# Fitting a Minibinder to a Helical Site on a Cyanobacterial Phosphodiesterase

A helical surface that mixes small nonpolar side chains with polar ones poses a problem of shape and solvation. A binder must cover the nonpolar groups without crowding them, and compensate any polar group it takes away from water. Here the surface belongs to a cAMP phosphodiesterase from Synechococcus sp. KORDI-100, and the sequence may represent a single domain.

Target sequence: MVNAQAQPAKTKPATNVELNTYLQISAVTFCVARTSGLDFRKSMQVALAGVGNVIFSKHGGVVAGNPKPLTEQQFASNTALNVVSGALRGCPKQVPAKQKEEFNKFLEEAKKSGG

Starting minibinder, 73 residues: MSEERKKEVIPEVVKELKENGLLEFYDEFKDLLKDFEEQYENNPEYQTDLGKPVLPILDIIYEAMEELKKKEQ

Folding the sequences together gives this model.
């Protein structure tokens, strides 16, 4: 379990600027964990735990553009995609070939849909 | 995490912080680190095999930000 304690509904939602900052920090956290010897799964979990603590404890799981708190699953899914994207820019060698291929397939399918 | 491993990692983190302009977020990162330290000290769930590596990793990022500030004067 990523350590997210339930927070009061009266916390302030994260702004888009704050969210972008947290996502950039999460990608760096992943890269550092990989360089430190953790495997892909553990490195992703570390990255999600660090930023997840702030999102859920300070912001109640609420981010700009979404009035309901994110579930832990929604947070993990959205953040993991952003972490891989950021890692491919900042530490591409730390992203295993399988995950790189899966991310590229996601982007290709998104282009066809957005098209 | 050993001090020797930190020494190997910090230069790479400094480079990434500089290339991505992340020193702009120094204050936000300090808040994140402080919040996690408080949870780590007060919540046993943070002291699991998943939680234990988080604080040392965040400390490395903080040290790299301090190093980047020194290099940019």
């Amino acid at each position: 379990m990523v350590n997210a304690q339930a927070q009061p509904a009266k916390t302030k939602p994260a702004t888009n600027v704050e969210l972008n900052t947290y996502l950039q920090i999460s990608a760096v956290t992943f890269c550092v964990a990989r360089t430190s010897g953790l495997d892909f799964r553990k490195s992703m979990q570390v990255a999600l735990a660090g930023v997840g603590n702030v999102i859920f404890s300070k912001h109640g799981g609420v981010v700009a553009g979404n009035p309901k708190p994110l579930t832990e699953q929604q947070f993990a899914s959205n953040t993991a995609l952003n972490v891989v994207s950021g890692a491919l820019r900042g530490c591409p060698k730390q992203v295993p070939a399988k995950q790189k291929e899966e991310f590229n397939k996601f982007l290709e399918e998104a282009k066809k849909s957005g098209g | 995490m050993s001090e020797e491993r930190k020494k190997e990692v910090i230069p790479e983190v400094v480079k990434e912080l500089k290339e991505n302009g992340l020193l702009e977020f120094y204050d936000e990162f300090k808040d994140l680190l402080k919040d996690f330290e408080e949870q780590y000290e007060n919540n046993p769930e943070y002291q699991t095999d998943l939680g234990k590596p988080v604080l040392p990793i965040l400390d490395i990022i903080y040290e790299a930000m301090e190093e980047l500030k020194k290099k940019e004067q």

Every structure and binding effect below is predicted by computation, and none is measured in a laboratory. Each step mutates the incumbent, the best design so far, and is judged against it. Mutations always refer to the binder, and target residues are identified as such.

## The amino terminus and helix 3

The first step is R5L. In helix 1, R5 lies against target S36 and hydrogen-bonds to its backbone. The bottom line is poorer predicted binding, and the variant has no reliable docked structure. Leucine's side chain cannot donate a hydrogen bond, which may explain the loss.

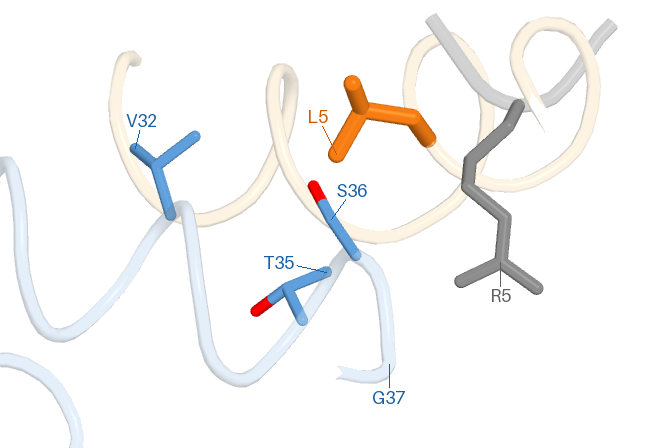
R5L overlaid on the earlier design's pose near target V32, T35, S36 and G37, with the old side chain gray, the new one orange and target residues blue. Dashes in these pictures mark polar contacts in a single prediction; the description keeps to bonds found in a majority of the models.

L50Q alters a helix 3 leucine that rests on target Q45. Under this mutation, the interface is expected to weaken. The complex cannot be modelled with confidence, so we can only infer that a polar amide is a poor substitute for hydrocarbon here.

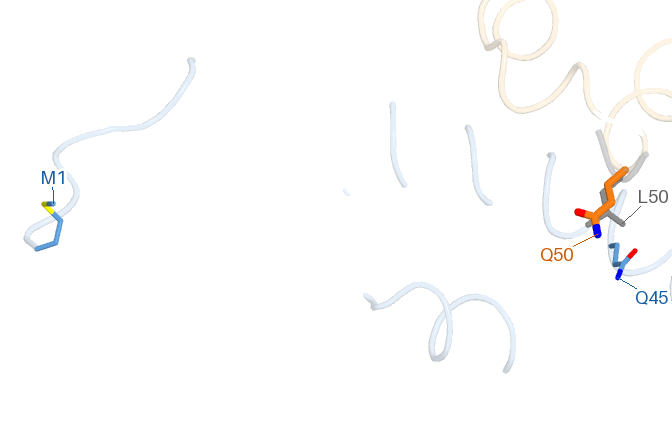
L50Q with target M1 and Q45.

L50P replaces the same leucine beside target Q45. The computed binding call is essentially unchanged, and the incumbent stays. Proline keeps that contact, while binder Q39 gains a hydrogen bond to target S57. A compact nonpolar residue seems sufficient, and proline is often tolerated near the start of a helix.

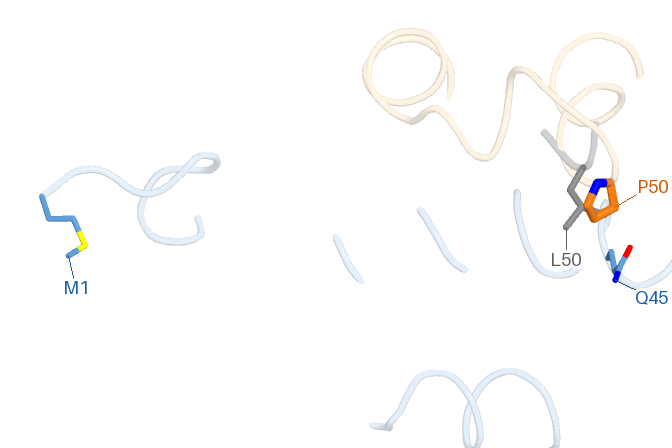
L50P with target M1 and Q45.

M1T changes the terminal methionine, which touches target S36. The prediction is poorer binding, with no dependable placement on the target. A short, branched threonine may lack methionine's flexible reach, though one peripheral contact is thin evidence.

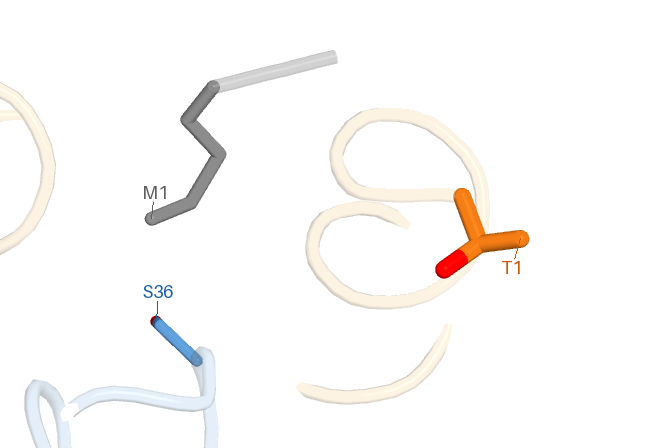
M1T overlaid on the earlier design's pose beside target S36.

## The faces of the three helices

F25Y adds a hydroxyl to a helix 2 ring that sits on target T21. The modelled interface becomes neither stronger nor weaker, so phenylalanine stays. Tyrosine touches target T21 and Q24, suggesting that the hydroxyl has room but offers little.

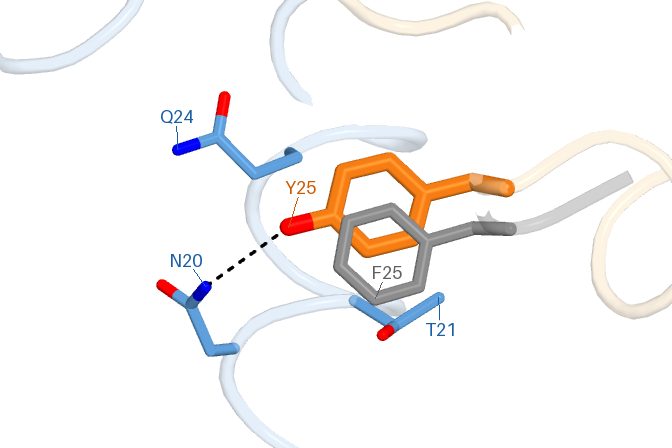
F25Y with target N20, T21 and Q24.

I61L moves the branch point of a helix 3 side chain that meets target V28 and T29. Relative to the incumbent, predicted binding is weakened. No trustworthy pose emerges, and the contacts cannot explain why so conservative a change matters in this background.

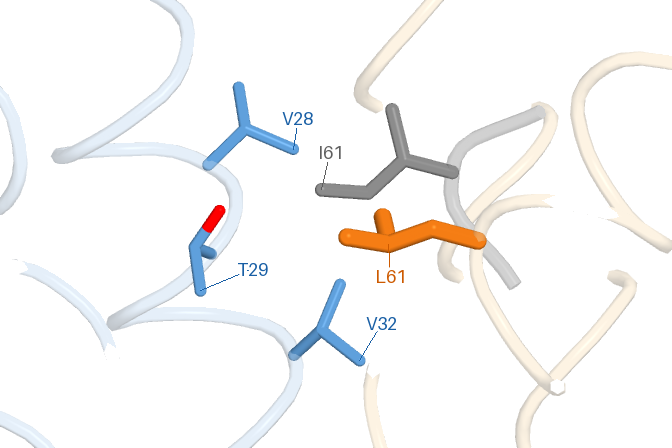
I61L with target V28, T29 and V32.

The next step combines L32V and P53L. In helix 2, L32 contacts target V51 and V54, and in helix 3, P53 contacts target V46. The net result is improved predicted binding, and the double mutant becomes the incumbent. Binder V32 now meets target I25 and V54, while L53 only grazes target K42 and V46. Shrinking one side chain and enlarging another may seat the helices better, but neither mutation can be credited alone.

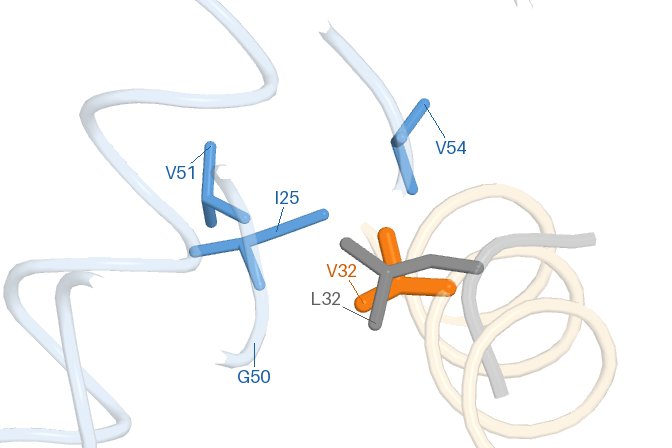
L32V, one of the paired mutations, with target I25, G50, V51 and V54.

V13I and D35Q also come together. V13 rests on target V32, while D35 forms a salt bridge with target K58 and a backbone hydrogen bond with target N53. With this pair, the interface is predicted to weaken. I13 still meets target V32 and binder L17 gains target V28, but Q35 merely brushes target N53, V54 and K58. Losing the polar interactions is a plausible cause, although the larger I13 could also contribute.

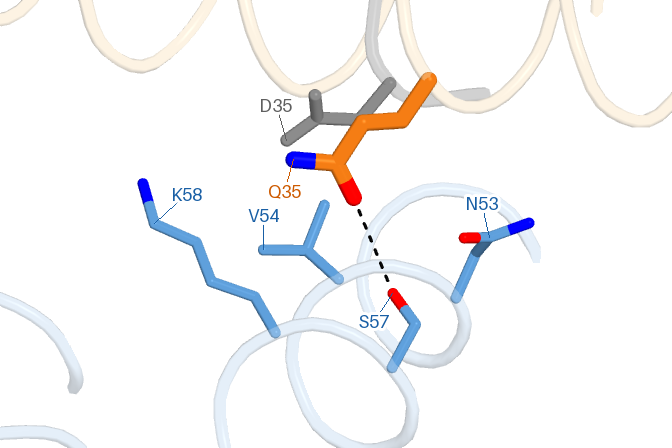
D35Q, one of the paired mutations, with target N53, V54, S57 and K58.

L58A trims a helix 3 leucine that makes only marginal contact with target T29. The computed call is weaker binding. Alanine has no persistent contact with the target, so even a loosely engaged leucine may fill useful space or support neighbouring side chains.

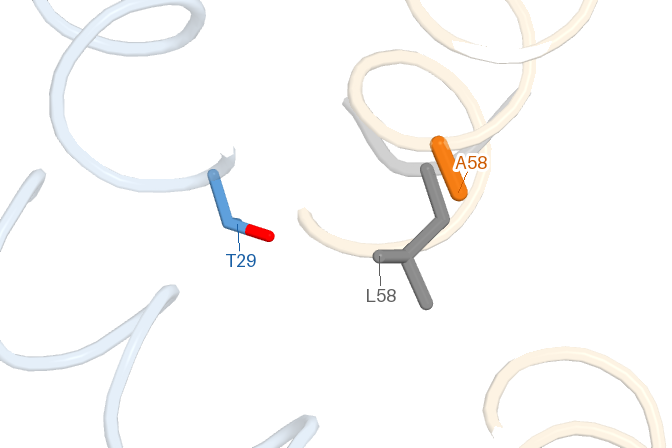
L58A with target T29.

L50F puts an aromatic ring in place of a leucine that, in the incumbent, lies against target Q45, V46 and A49. The verdict is far poorer predicted binding, and no convincing complex is found. The ring is probably too bulky. Together with the glutamine and proline results, this suggests that the position prefers a modest nonpolar side chain.

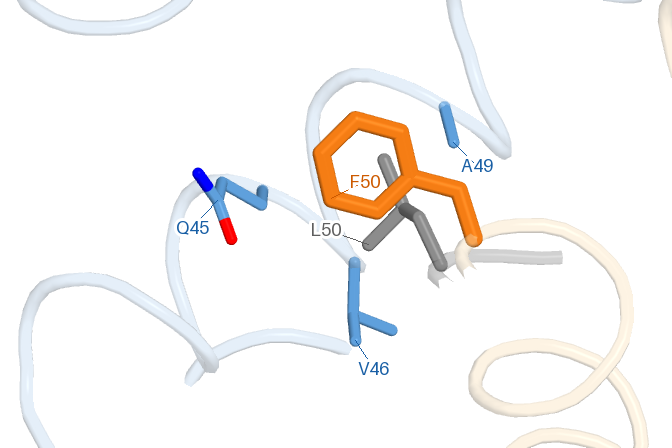
L50F with target Q45, V46 and A49.

V9Y enlarges a helix 1 valine nestled against target T35 and S36. Under this mutation, the interface is expected to become much weaker. The variant has no reliable pose, perhaps because a tyrosine cannot fit where valine already reaches the target.

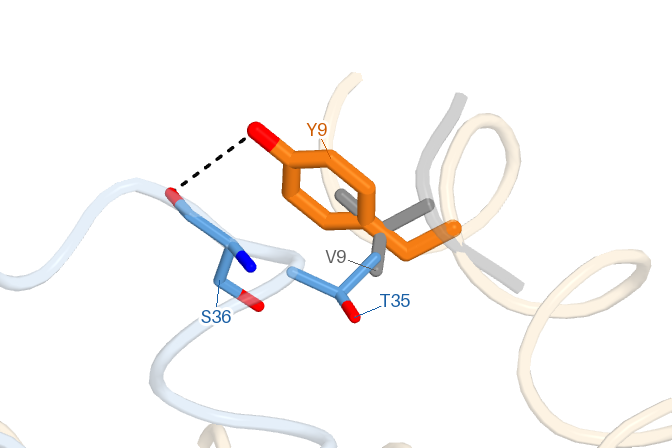
V9Y with target T35 and S36.

## Contacts around target T21, G50 and S36

L58Y returns to the leucine that grazes target T29. Predicted binding is improved, and this variant becomes the incumbent. Y58 lies against target G50 and hydrogen-bonds to its backbone, while binder F36 gains contact with target A49. Glycine leaves its backbone accessible, and tyrosine has the length and the hydroxyl to exploit that. Reach would also account for the result with alanine.

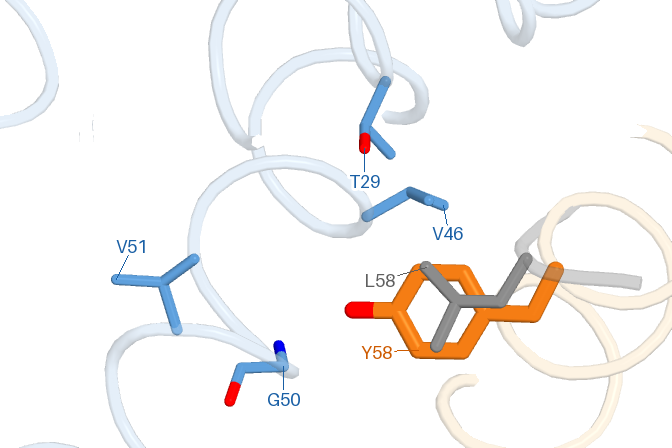
L58Y with target T29, V46, G50 and V51.

F25Y is tried in this new background, where F25 touches target T21 and Q24. On balance, predicted binding is unaffected, and the incumbent stands. Tyrosine keeps both contacts, although binder F36 loses target A49. Again the hydroxyl appears to add nothing to the ring.

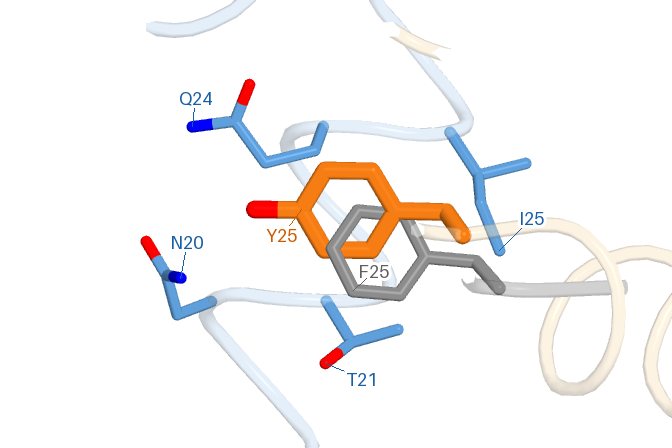
F25Y with target N20, T21, Q24 and I25.

L22I reshapes a helix 2 side chain in contact with target I25 and V28. The modelled interface becomes stronger, and the mutation joins the incumbent. I22 itself touches only target V28, but binder E16 gains target C31, binder F29 gains target V28, and binder V32 gains target Y22. Binder Y58 gives up its packing against target G50. The benefit probably comes from a resettling of the wider interface, since the mutated residue has lost a partner.

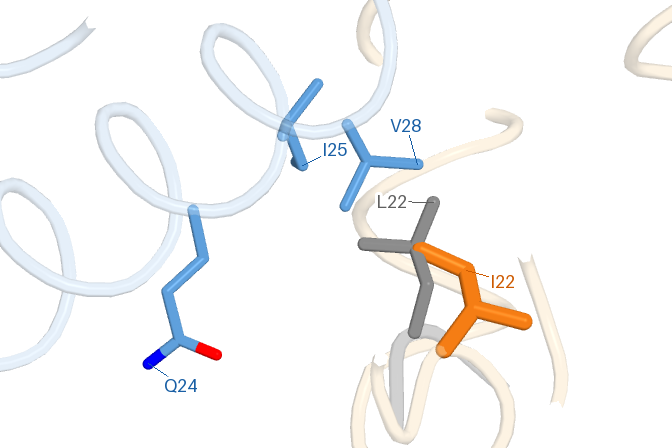
L22I with target Q24, I25 and V28.

M1L replaces the terminal methionine, now only lightly touching target S36. The computed call is weaker binding than the incumbent's. Leucine makes the same faint contact, so the contacts do not explain why methionine fares better than either replacement.

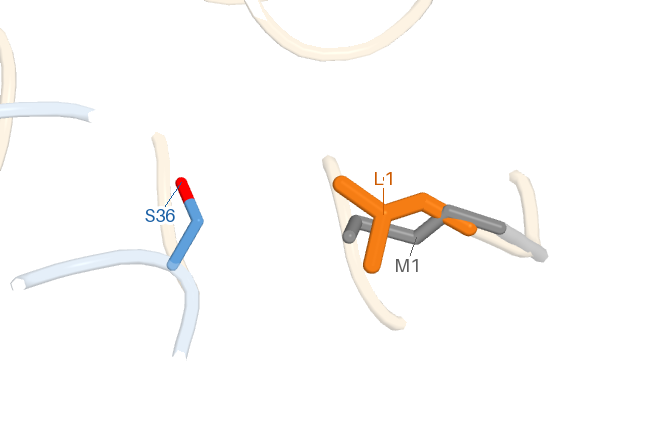
M1L with target S36.

F25T removes the ring that now spans target T21, Q24 and I25. The bottom line is poorer predicted binding. Threonine reaches only target T21. Binder E16 also loses target C31, and binder N20 loses both its packing on target G90 and its hydrogen bond to that backbone. Since tyrosine is tolerated, a broad ring seems to be what matters, possibly steadying contacts some distance away.

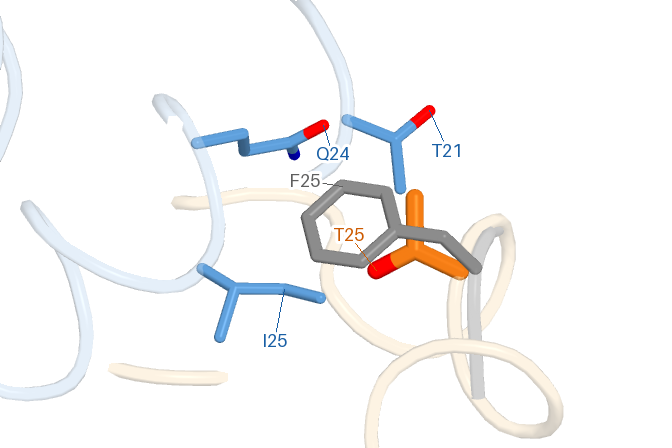
F25T with target T21, Q24 and I25.

## The patch around target V32 and T35

E12S shortens a helix 1 glutamate that leans on target T35. The interface is expected to be neither stronger nor weaker, and glutamate stays. Serine scarcely reaches target T35, while binder Q39 picks up target N53. Either the original contact contributes little or the new one offsets it.

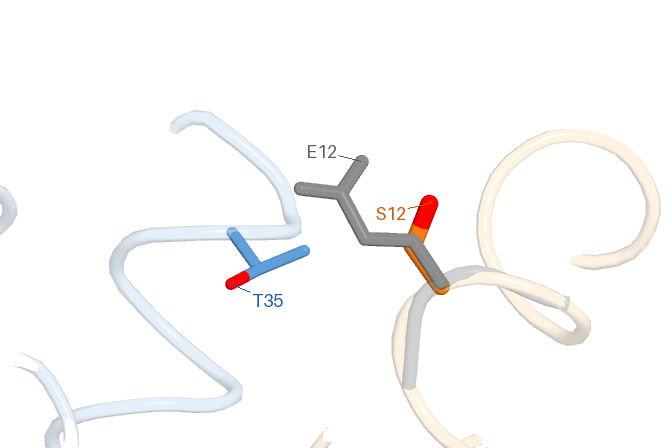
E12S with target T35.

I61L is revisited, with I61 now against target T29 and V32. This time predicted binding is about unchanged, and the incumbent holds. L61 meets target V28 and V32. Binder V9 and V13 gain target T35, and binder E16 trades target C31 for C91. Meanwhile binder E12 loses target T35 and binder N20 loses target V28. These shifts seem to cancel, and the contrast with the earlier attempt shows that a mutation's effect can depend on its background.

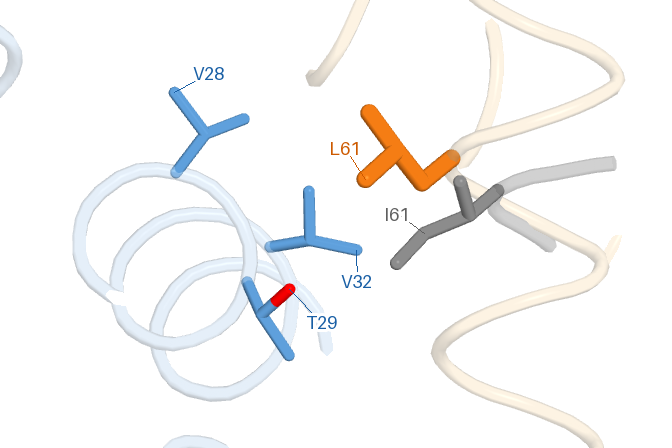
I61L with target V28, T29 and V32.

E16L replaces a helix 1 glutamate that touches target C31 and hydrogen-bonds to target T35. The result is improved predicted binding, and the variant becomes the incumbent. L16 gives up the hydrogen bond and lies against target C31 and V32. Covering these nonpolar side chains with leucine is probably worth more than a hydrogen bond that requires partly desolvating a charge.

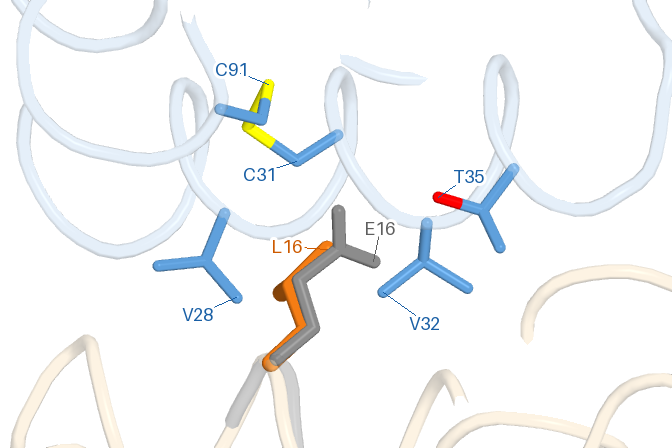
E16L with target V28, C31, V32, T35 and C91.

## What the site asks of a binder

The best design overall carries E16L, L22I, L32V, P53L and L58Y. Its predicted binding is far better than that of the starting design, and its interface is modelled with confidence.

Final sequence: MSEERKKEVIPEVVKLLKENGILEFYDEFKDVLKDFEEQYENNPEYQTDLGKLVLPIYDIIYEAMEELKKKEQ

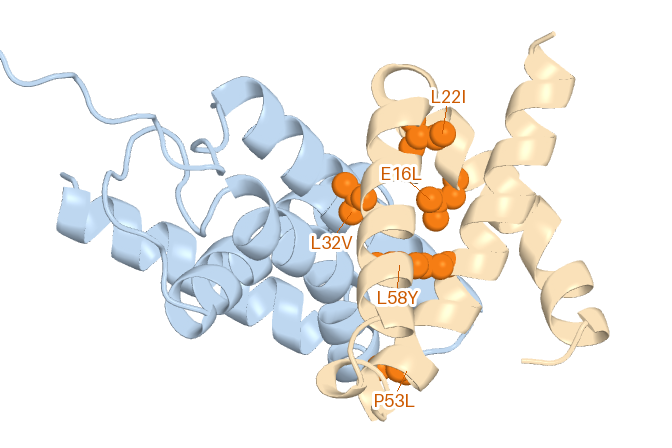
The final complex, with the target pale blue, the binder pale orange and side chains that differ from the start as orange spheres.

The predictions favor a largely nonpolar face drawn from all three binder helices. Binder V13, L16, I22, F29 and I61 cover the target stretch from I25 to V32, and binder L53, V54 and I57 gather around target V46. Binder V32, adopted together with L53, fits among target Y22, I25, G50, V51 and V54. Rings are favored at binder position 25, over target T21, Q24 and I25, and at position 58, where tyrosine can hydrogen-bond to the backbone of target G50. Binder N20 adds a hydrogen bond to the backbone of target G90, and binder D35 makes a backbone hydrogen bond with target N53.

The predictions disfavor aromatic bulk at binder positions 9 and 50, glutamine at 50, small side chains at 25 and 58, and the pairing of V13I with D35Q. They also support keeping M1, R5 and L50, although the latter two are not among the final modelled contacts. Position 12 appears more forgiving. Overall, the favored binder matches aliphatic side chains to the nonpolar patches and places its larger rings only where there is space for them.